Q: The target is guanylate kinase from Pasteurellaceae: MKTIFILPPSREELKKRLVGRGQDSEETIAKRMAEAKSEISHYSEFDYVIVNDDFQQALSELKAILTAERLKLASQEIRHKALIEQLLAK

The starting minibinder is: MKKYEIEFPKLGLKIVYEEDPEDGEIKSLKVYFPDGSPLIIKADQHASAAELLEELIKEIKEEEQ

The two are predicted to dock like this:
Amino acid sequence: MKTIFILPPSREELKKRLVGRGQDSEETIAKRMAEAKSEISHYSEFDYVIVNDDFQQALSELKAILTAERLKLASQEIRHKALIEQLLAK
Amino acid sequence: MKKYEIEFPKLGLKIVYEEDPEDGEIKSLKVYFPDGSPLIIKADQHASAAELLEELIKEIKEEEQ
């Protein structure tokens, strides 16, 4: 199992995204900021971290990780079993 | 809660995700490979990455074709 965590690009952007969801009180926003910081504090438990700043760059990085994981031997041995058996046939 | 599964036989993977019942946004994806091992993509639940995850799914669909 491999895991990716996506981070916001700054504290200011994180707060902007939390506030932009409605007319919540300052107390509610502070609670949501504390919850977000708690979730982010687990960043080191993930195998990969991506900062979602530039949209196209973040997308490209996600695709690169997915492609690399797709190409792992354990997966590709199964997917291409018939080909490998054919190439190794006596 | 709606759970979605999309098979990609040409690419050799399956994507599983859910839409958050509160806002309809995608907050995580699971990608399964033939060996059964998952790649799990998570975003902070309070800061949306829904557009990024939706675009990823869209591009994988296009690559499968």
């Amino acid at each position: 199992m491999k895991t990716i965590f996506i981070l916001p690009p700054s504290r200011e952007e994180l707060k902007k995204r939390l506030v932009g969801r409605g007319q919540d009180s300052e107390e509610t926003i502070a609670k949501r900021m504390a919850e977000a910081k708690s979730e982010i504090s687990h960043y080191s438990e993930f195998d990969y971290v991506i900062v979602n700043d530039d949209f196209q760059q973040a997308l490209s990085e996600l695709k690169a990780i997915l492609t690399a994981e797709r190409l792992k031997l354990a997966s590709q041995e199964i997917r291409h079993k018939a080909l490998i058996e054919q190439l190794l046939a006596k | 809660m709606k759970k979605y599964e999309i098979e990609f036989p040409k690419l050799g993977l399956k994507i599983v995700y859910e839409e958050d019942p509160e806002d309809g946004e995608i907050k995580s994806l699971k990608v399964y490979f033939p060996d059964g091992s998952p790649l799990i993509i998570k975003a902070d639940q309070h800061a949306s990455a829904a557009e990024l995850l939706e675009e990823l799914i869209k591009e994988i669909k296009e690559e499968e074709q």

A: Every structure and outcome here is a prediction, with no affinity measurement behind it.

Q: The first round makes two swaps in the binder, L13E and D44L. What happens?

A: Predicted affinity increases, and this design becomes the parent on which further swaps are made. Binder D44 puts a negative charge beside target E39. Leucine removes that charge and extends the loop's contact from target A36 to F5, P8, E39 and I40. Binder L13 only grazes the target, whereas glutamate forms salt bridges with its R70 and R79. Both swaps make chemical sense, but their contributions cannot be separated.

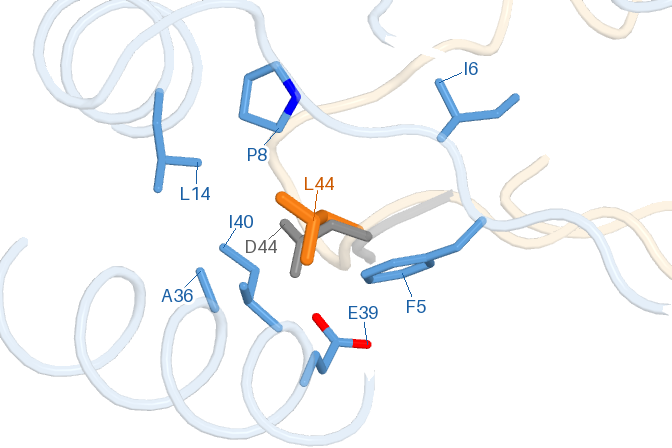
D44L, old side chain in gray and new in orange, with target residues including F5, P8, E39 and I40 in blue. Each close-up shows one of several predicted models, with close polar atoms joined by dashes; the description keeps to bonds found in a majority of the models.

Q: What about F33N with S48L?

A: The pair underperforms in silico and is dropped. The binder's F33 ring lies against target L66, E69, R70 and K72; asparagine keeps only R70 and adds a hydrogen bond to R79. Binder L48 gains contact with target R17 and N52, which may not repay the surface lost with the ring.

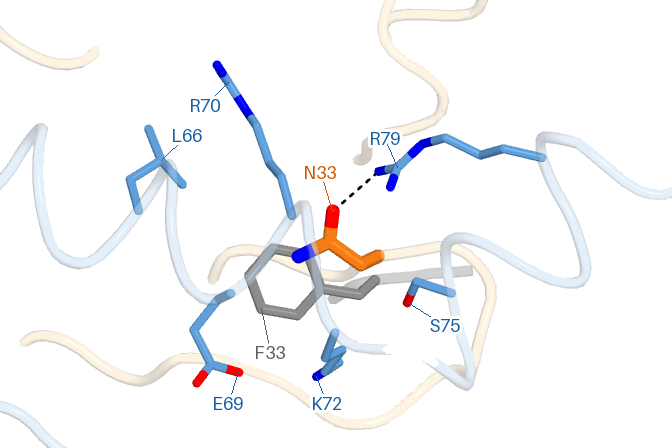
F33N beside target L66, E69, R70, K72 and R79.

Q: And F33N together with P34L, S37D and L44I?

A: This set is predicted to be deleterious, so the parent stays. Binder N33 trades the ring's contacts for hydrogen bonds to target S75 and the E69 backbone. Binder L34 keeps proline's partners, D37 forms a salt bridge with target K72, and I44 exchanges target A36 for L14. Asparagine is common to both setbacks, though it is never tried alone.

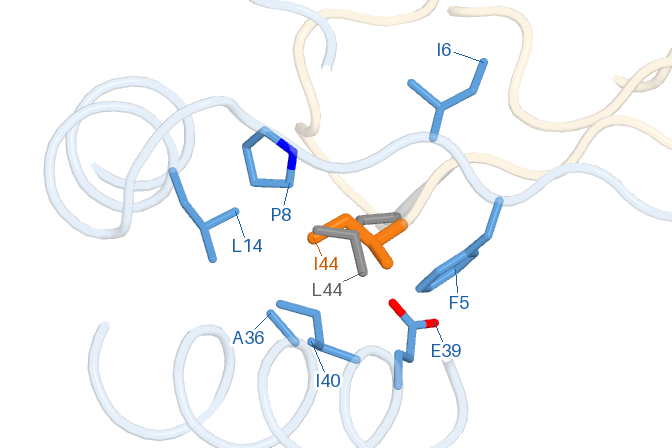
L44I among target F5, P8, L14, A36, E39 and I40.

Q: How do E22F, I40V, L56F and E63A fare?

A: They are predicted to be neutral and are not kept. Binder F56 reaches target L59, K63 and L66 as well as L62, while V40 preserves the backbone hydrogen bonds to target K2 and I4. E22F and E63A remove salt bridges to target R32 and R70, respectively. Gains and losses may cancel, or each may matter little.

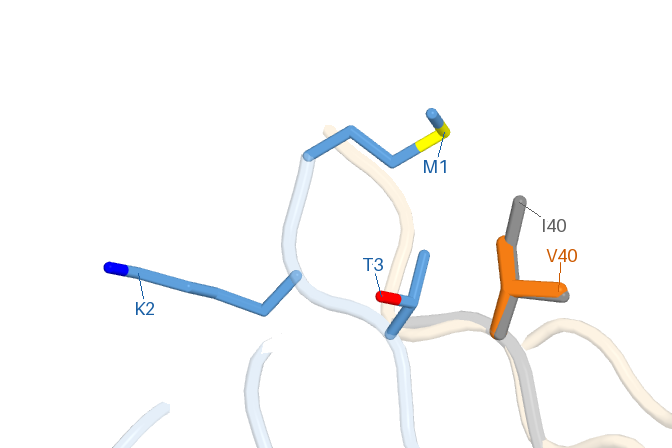
I40V alongside target M1, K2 and T3.

Q: What do E13W and L39F do?

A: Predicted affinity decreases sharply, and both are discarded. Binder W13 still touches target R70 but cannot form glutamate's salt bridges. Binder L39 nestles among target K2, I4, I65, L66 and E69; phenylalanine keeps these and adds Y48. Lost charge pairing or an awkward fit for the ring could be responsible.

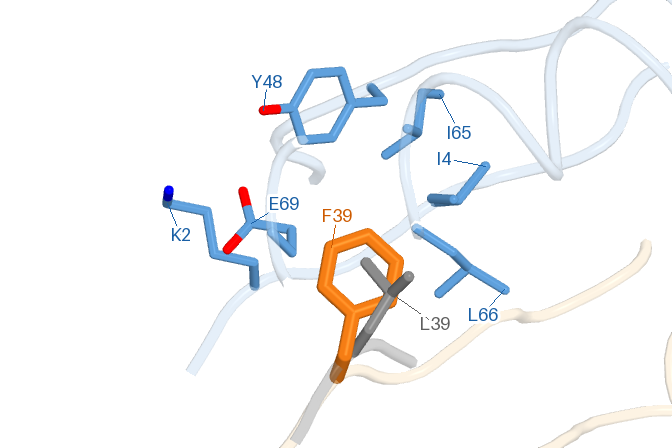
L39F with target K2, I4, Y48, I65, L66 and E69.

Q: Suppose the swaps are E13D and I60V.

A: The design is level with the parent in silico and does not replace it. Binder D13 retains the salt bridges to target R70 and R79, suggesting that either acid serves here. At binder position 60, the shorter valine nearly loses touch with target L66, at no evident net cost.

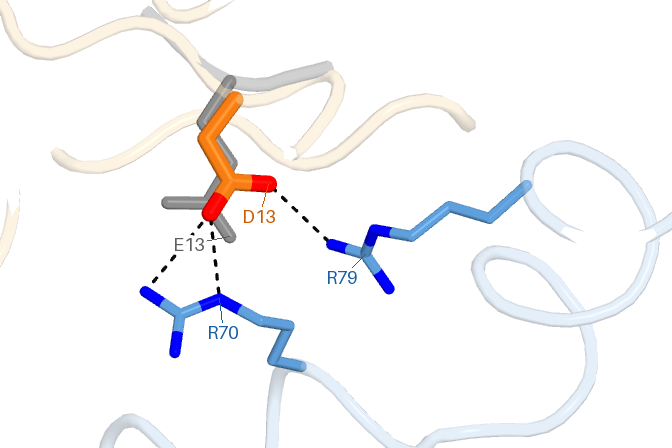
E13D near target R70 and R79.

Q: The next round combines L11E, F33N, L44F and E59D. What is the result?

A: It underperforms by a wide margin in silico, leaving the parent unchanged. Binder E11 gains a salt bridge to target R79, F44 adds target L14 and backbone bonding with I6, and D59 keeps the bridge to target K63. Binder N33 again gives up most of the ring's contacts, but the contacts do not explain so large a drop.

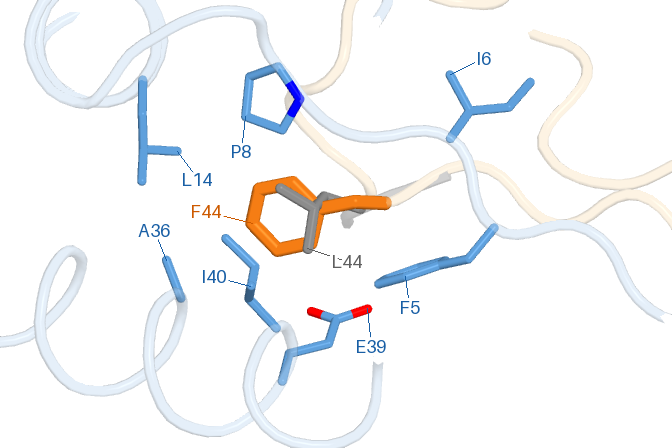
L44F amid target F5, I6, P8, L14, E39 and I40.

Q: What comes of I6L, F33L, P34I and Q45K?

A: This design outperforms the parent in silico, and all four swaps carry forward. Binder L33 keeps only target E69 from the ring's partners. Binder I34 rests on target S75, I78 and R79, as proline does, and K45 retains the backbone hydrogen bond to target E39. Binder position 6 has no lasting target contact either way, and E13 loses its bridge to target R79. The contacts leave the gain unexplained, although lysine may suit the acidic surroundings.

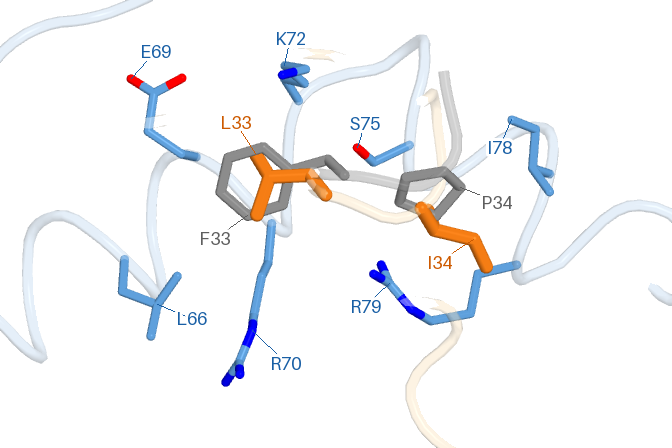
F33L and P34I facing target E69, R70, S75, I78 and R79.

Q: On that parent, how do L39E and L52F behave?

A: They are predicted to be strongly deleterious and are dropped. Binder E39 loses target I4 and I65 and brings a negative charge close to target E69, probably a poor match for this largely nonpolar site. Binder F52 adds target I6 and N52 to leucine's partners, F55, A58, L59 and L62, though its bulk could also carry a cost.

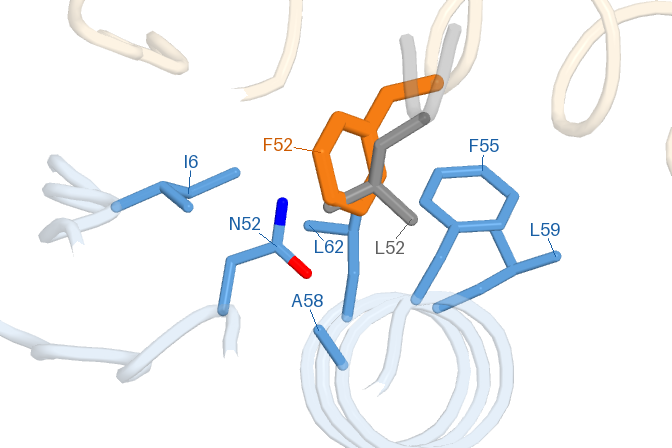
L52F against target I6, N52, F55, A58, L59 and L62.

Q: What about S37G, K42N, A43V and H46L?

A: Predicted affinity decreases steeply, so none is kept. S37G removes a hydrogen bond to target K72, and H46L removes one to target E35. Binder N42 keeps the backbone pairing with target I4 and I6, and V43 gains contact with that same I6. Besides the lost bonds, glycine and asparagine favor strands poorly and may weaken the binder's pairing strand.

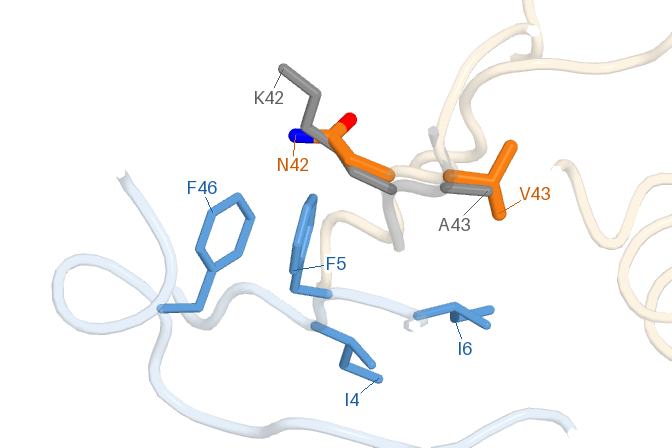
K42N and A43V next to target I4, F5, I6 and F46.

Q: And I40V, K42R, K45A and E51R?

A: The combination underperforms in silico, and the parent stands. Binder V40 and R42 maintain the strand pairing, R42 adds a salt bridge to target E39, and R51 leans on target F55. However, binder A45 loses its backbone bond to target E39, and H46 loses its bond to target E35. The changes in that loop may outweigh the additions.

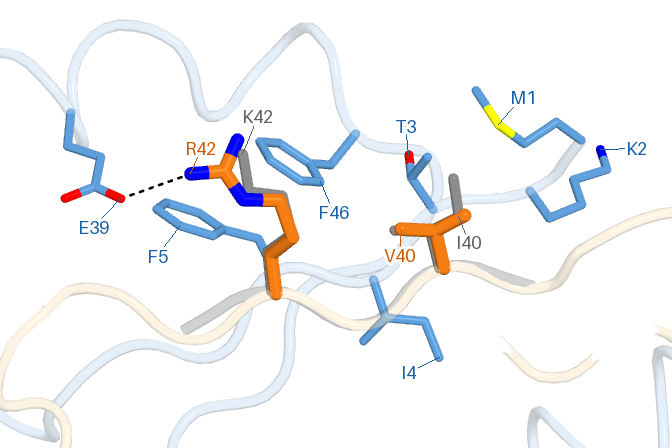
K42R and I40V with target M1, K2, I4, E39 and F46.

Q: What happens with L39R and K45E?

A: A large decrease in predicted affinity rules the pair out. Binder R39 forms a salt bridge with target E69 but abandons target I4, I65 and L66, likely a bad exchange for leucine's hydrophobic contacts. Binder E45 also loses the backbone bond to target E39 and sits near the like-charged target E35, so either swap could contribute.

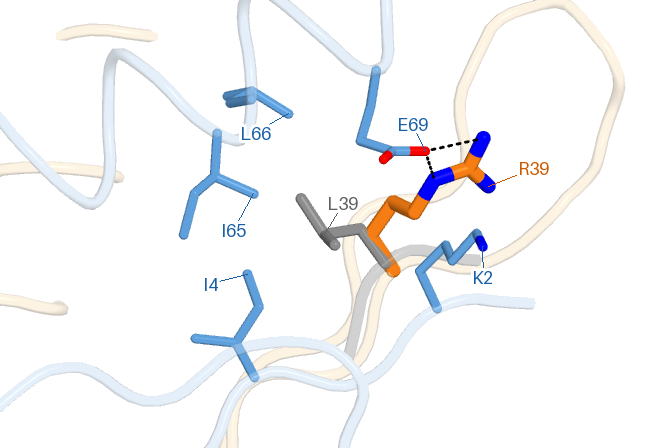
L39R beside target K2, I4, I65, L66 and E69.

Q: How does a round of L33I, I41R, E55A and E59D turn out?

A: It is predicted to be highly deleterious and is set aside. Binder I41 fits against target I4, I6 and L62, whereas arginine finds no stable partner. Binder I33 adds target R70, and A55 and D59 keep their predecessors' contacts. Losing the hydrophobic anchor at 41 is the likeliest cause, though it is not isolated.

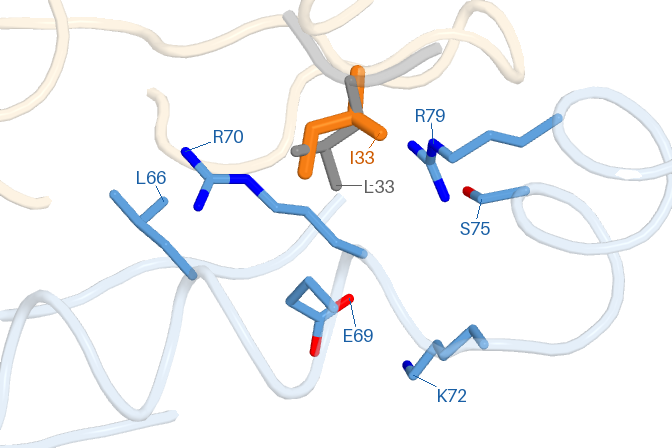
L33I near target L66, E69, R70 and K72.

Q: What do L39I and K45R give?

A: Predicted affinity is essentially unchanged, and the parent is retained. Binder I39 lets go of target K2 and I65 but holds I4, L66 and E69. Binder R45 keeps both the positive charge and the backbone bond to target E39. Each position seems to tolerate a close chemical relative.

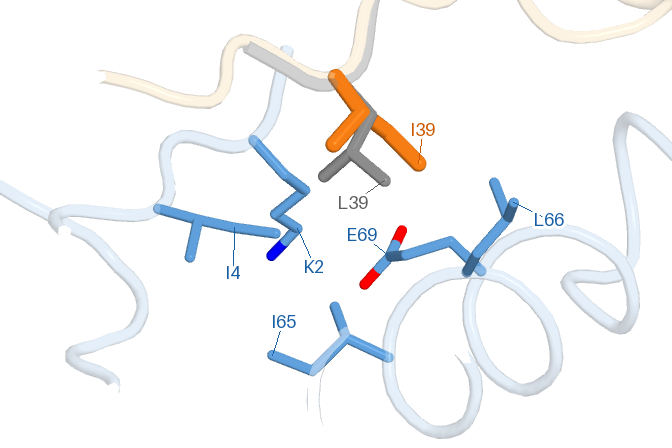
L39I among target K2, I4, I65, L66 and E69.

Q: And I41M, K42V, K45R and E51L?

A: The design underperforms severely in silico and is discarded. The binder shifts on the target: its M41 takes over the backbone pairing with target K2 and I4, while its V42 touches target I4 and I6 without the former backbone bonds. Binder L51 meets target F55, but L33 and I34 lose contacts. The strand appears to slip out of register. K45R is a weaker suspect, since it also occurs in a neutral round.

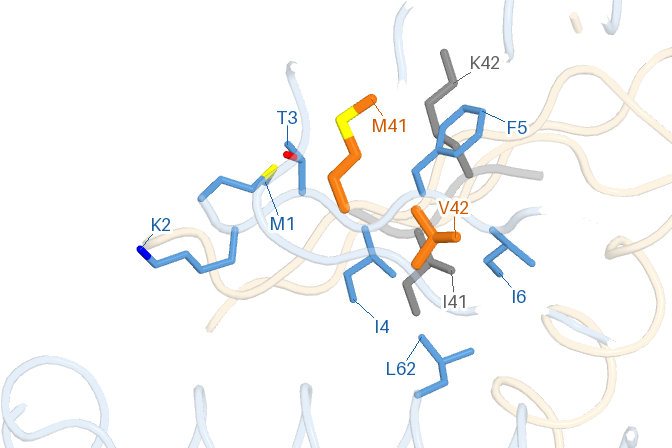
I41M and K42V along target M1, K2, T3, I4, I6 and L62.

Q: What follows from S37Q, P38D, K42L and L52W?

A: Predicted affinity decreases greatly, and the parent stays. Binder W52 reaches target I6, I50 and N52 but leaves L59 and L62, perhaps because it is too large for leucine's place. Binder Q37 bonds to the backbone of target M1 instead of to K72, while D38 and L42 keep the strand pairing. No single swap can be blamed.

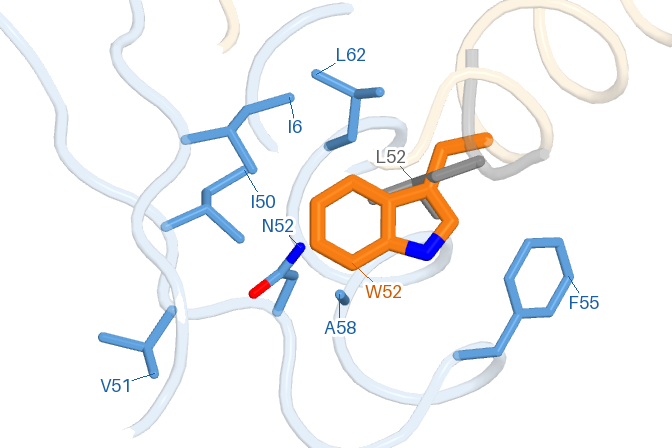
L52W with target I6, I50, N52, F55, A58 and L62.

Q: How about V31I with L56F?

A: The pair is predicted to be neutral and is not adopted. Binder position 31 only brushes target L66 with either side chain. Binder F56 turns marginal contacts with target L59, L62, K63 and L66 into close ones, yet this extra packing again comes without a net predicted gain.

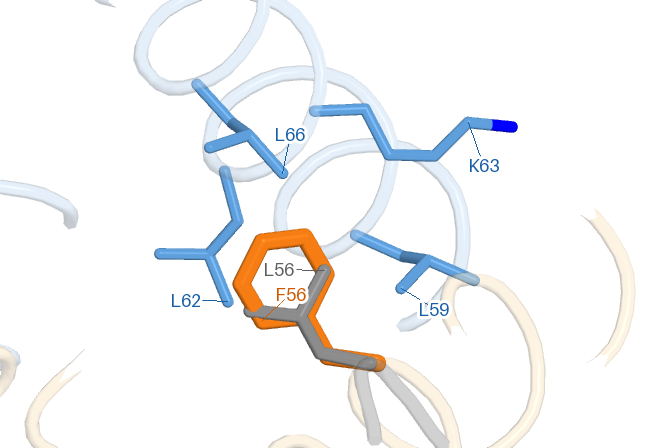
L56F against target L59, L62, K63 and L66.

Q: What is the effect of P38V and E51K?

A: They underperform in silico and are dropped. Binder V38 keeps proline's contact with target M1 and backbone bond with K2, while position 51 still only skims target F55. Elsewhere, binder H46 loses its bond to target E35 and A47 leaves target R17, but the swapped residues' own contacts offer no explanation.

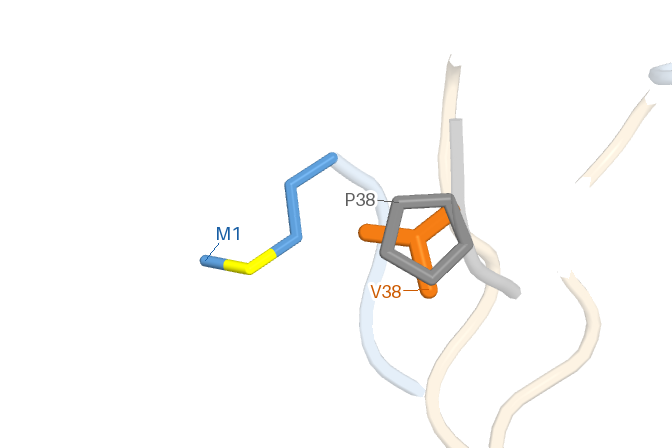
P38V next to target M1.

Q: Which design is best overall?

A: The one carrying L13E and D44L, followed by I6L, F33L, P34I and Q45K. It far outperforms the starting design in silico, and its interface is confidently predicted. Its sequence is: MKKYELEFPKLGEKIVYEEDPEDGEIKSLKVYLIDGSPLIIKALKHASAAELLEELIKEIKEEEQ

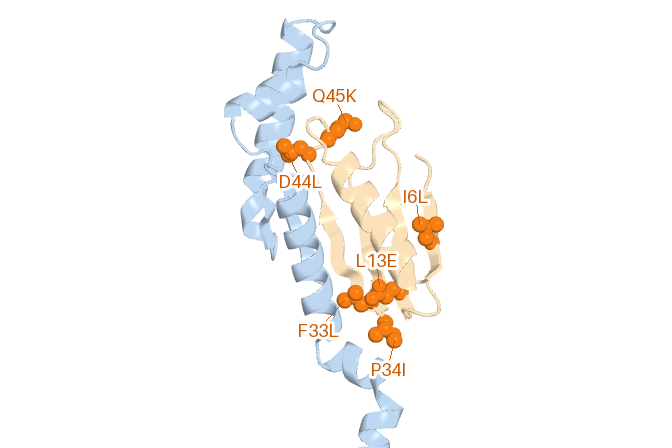
The whole final complex, with the target in pale blue, the binder in pale orange and side chains that differ from the start as orange spheres.

Q: What does this target want from a binder?

A: The predictions favor a strand whose positions 38, 40 and 42 pair through the backbone with target K2, I4 and I6, supported by medium-sized aliphatic side chains. On the binder, these are leucine or isoleucine at 39 for target I4 and L66, isoleucine at 41 for target I4, I6 and L62, leucine at 44 for target F5, P8 and I40, and leucine at 52 for the target helix from F55 to L62.

Around that core, they favor an acid at binder position 13 facing target R70, nonpolar residues at 33 and 34, and lysine or arginine at 45. The best design also retains binder K42 and the hydrogen bonds from its S37 and H46.

They disfavor designs with charges at binder positions 39 or 41, acids at 44 or 45, aromatic rings at 39 or 52, or asparagine at 33. Because the swaps always come in groups, these preferences remain inferences, and added contacts alone do not reliably raise predicted affinity.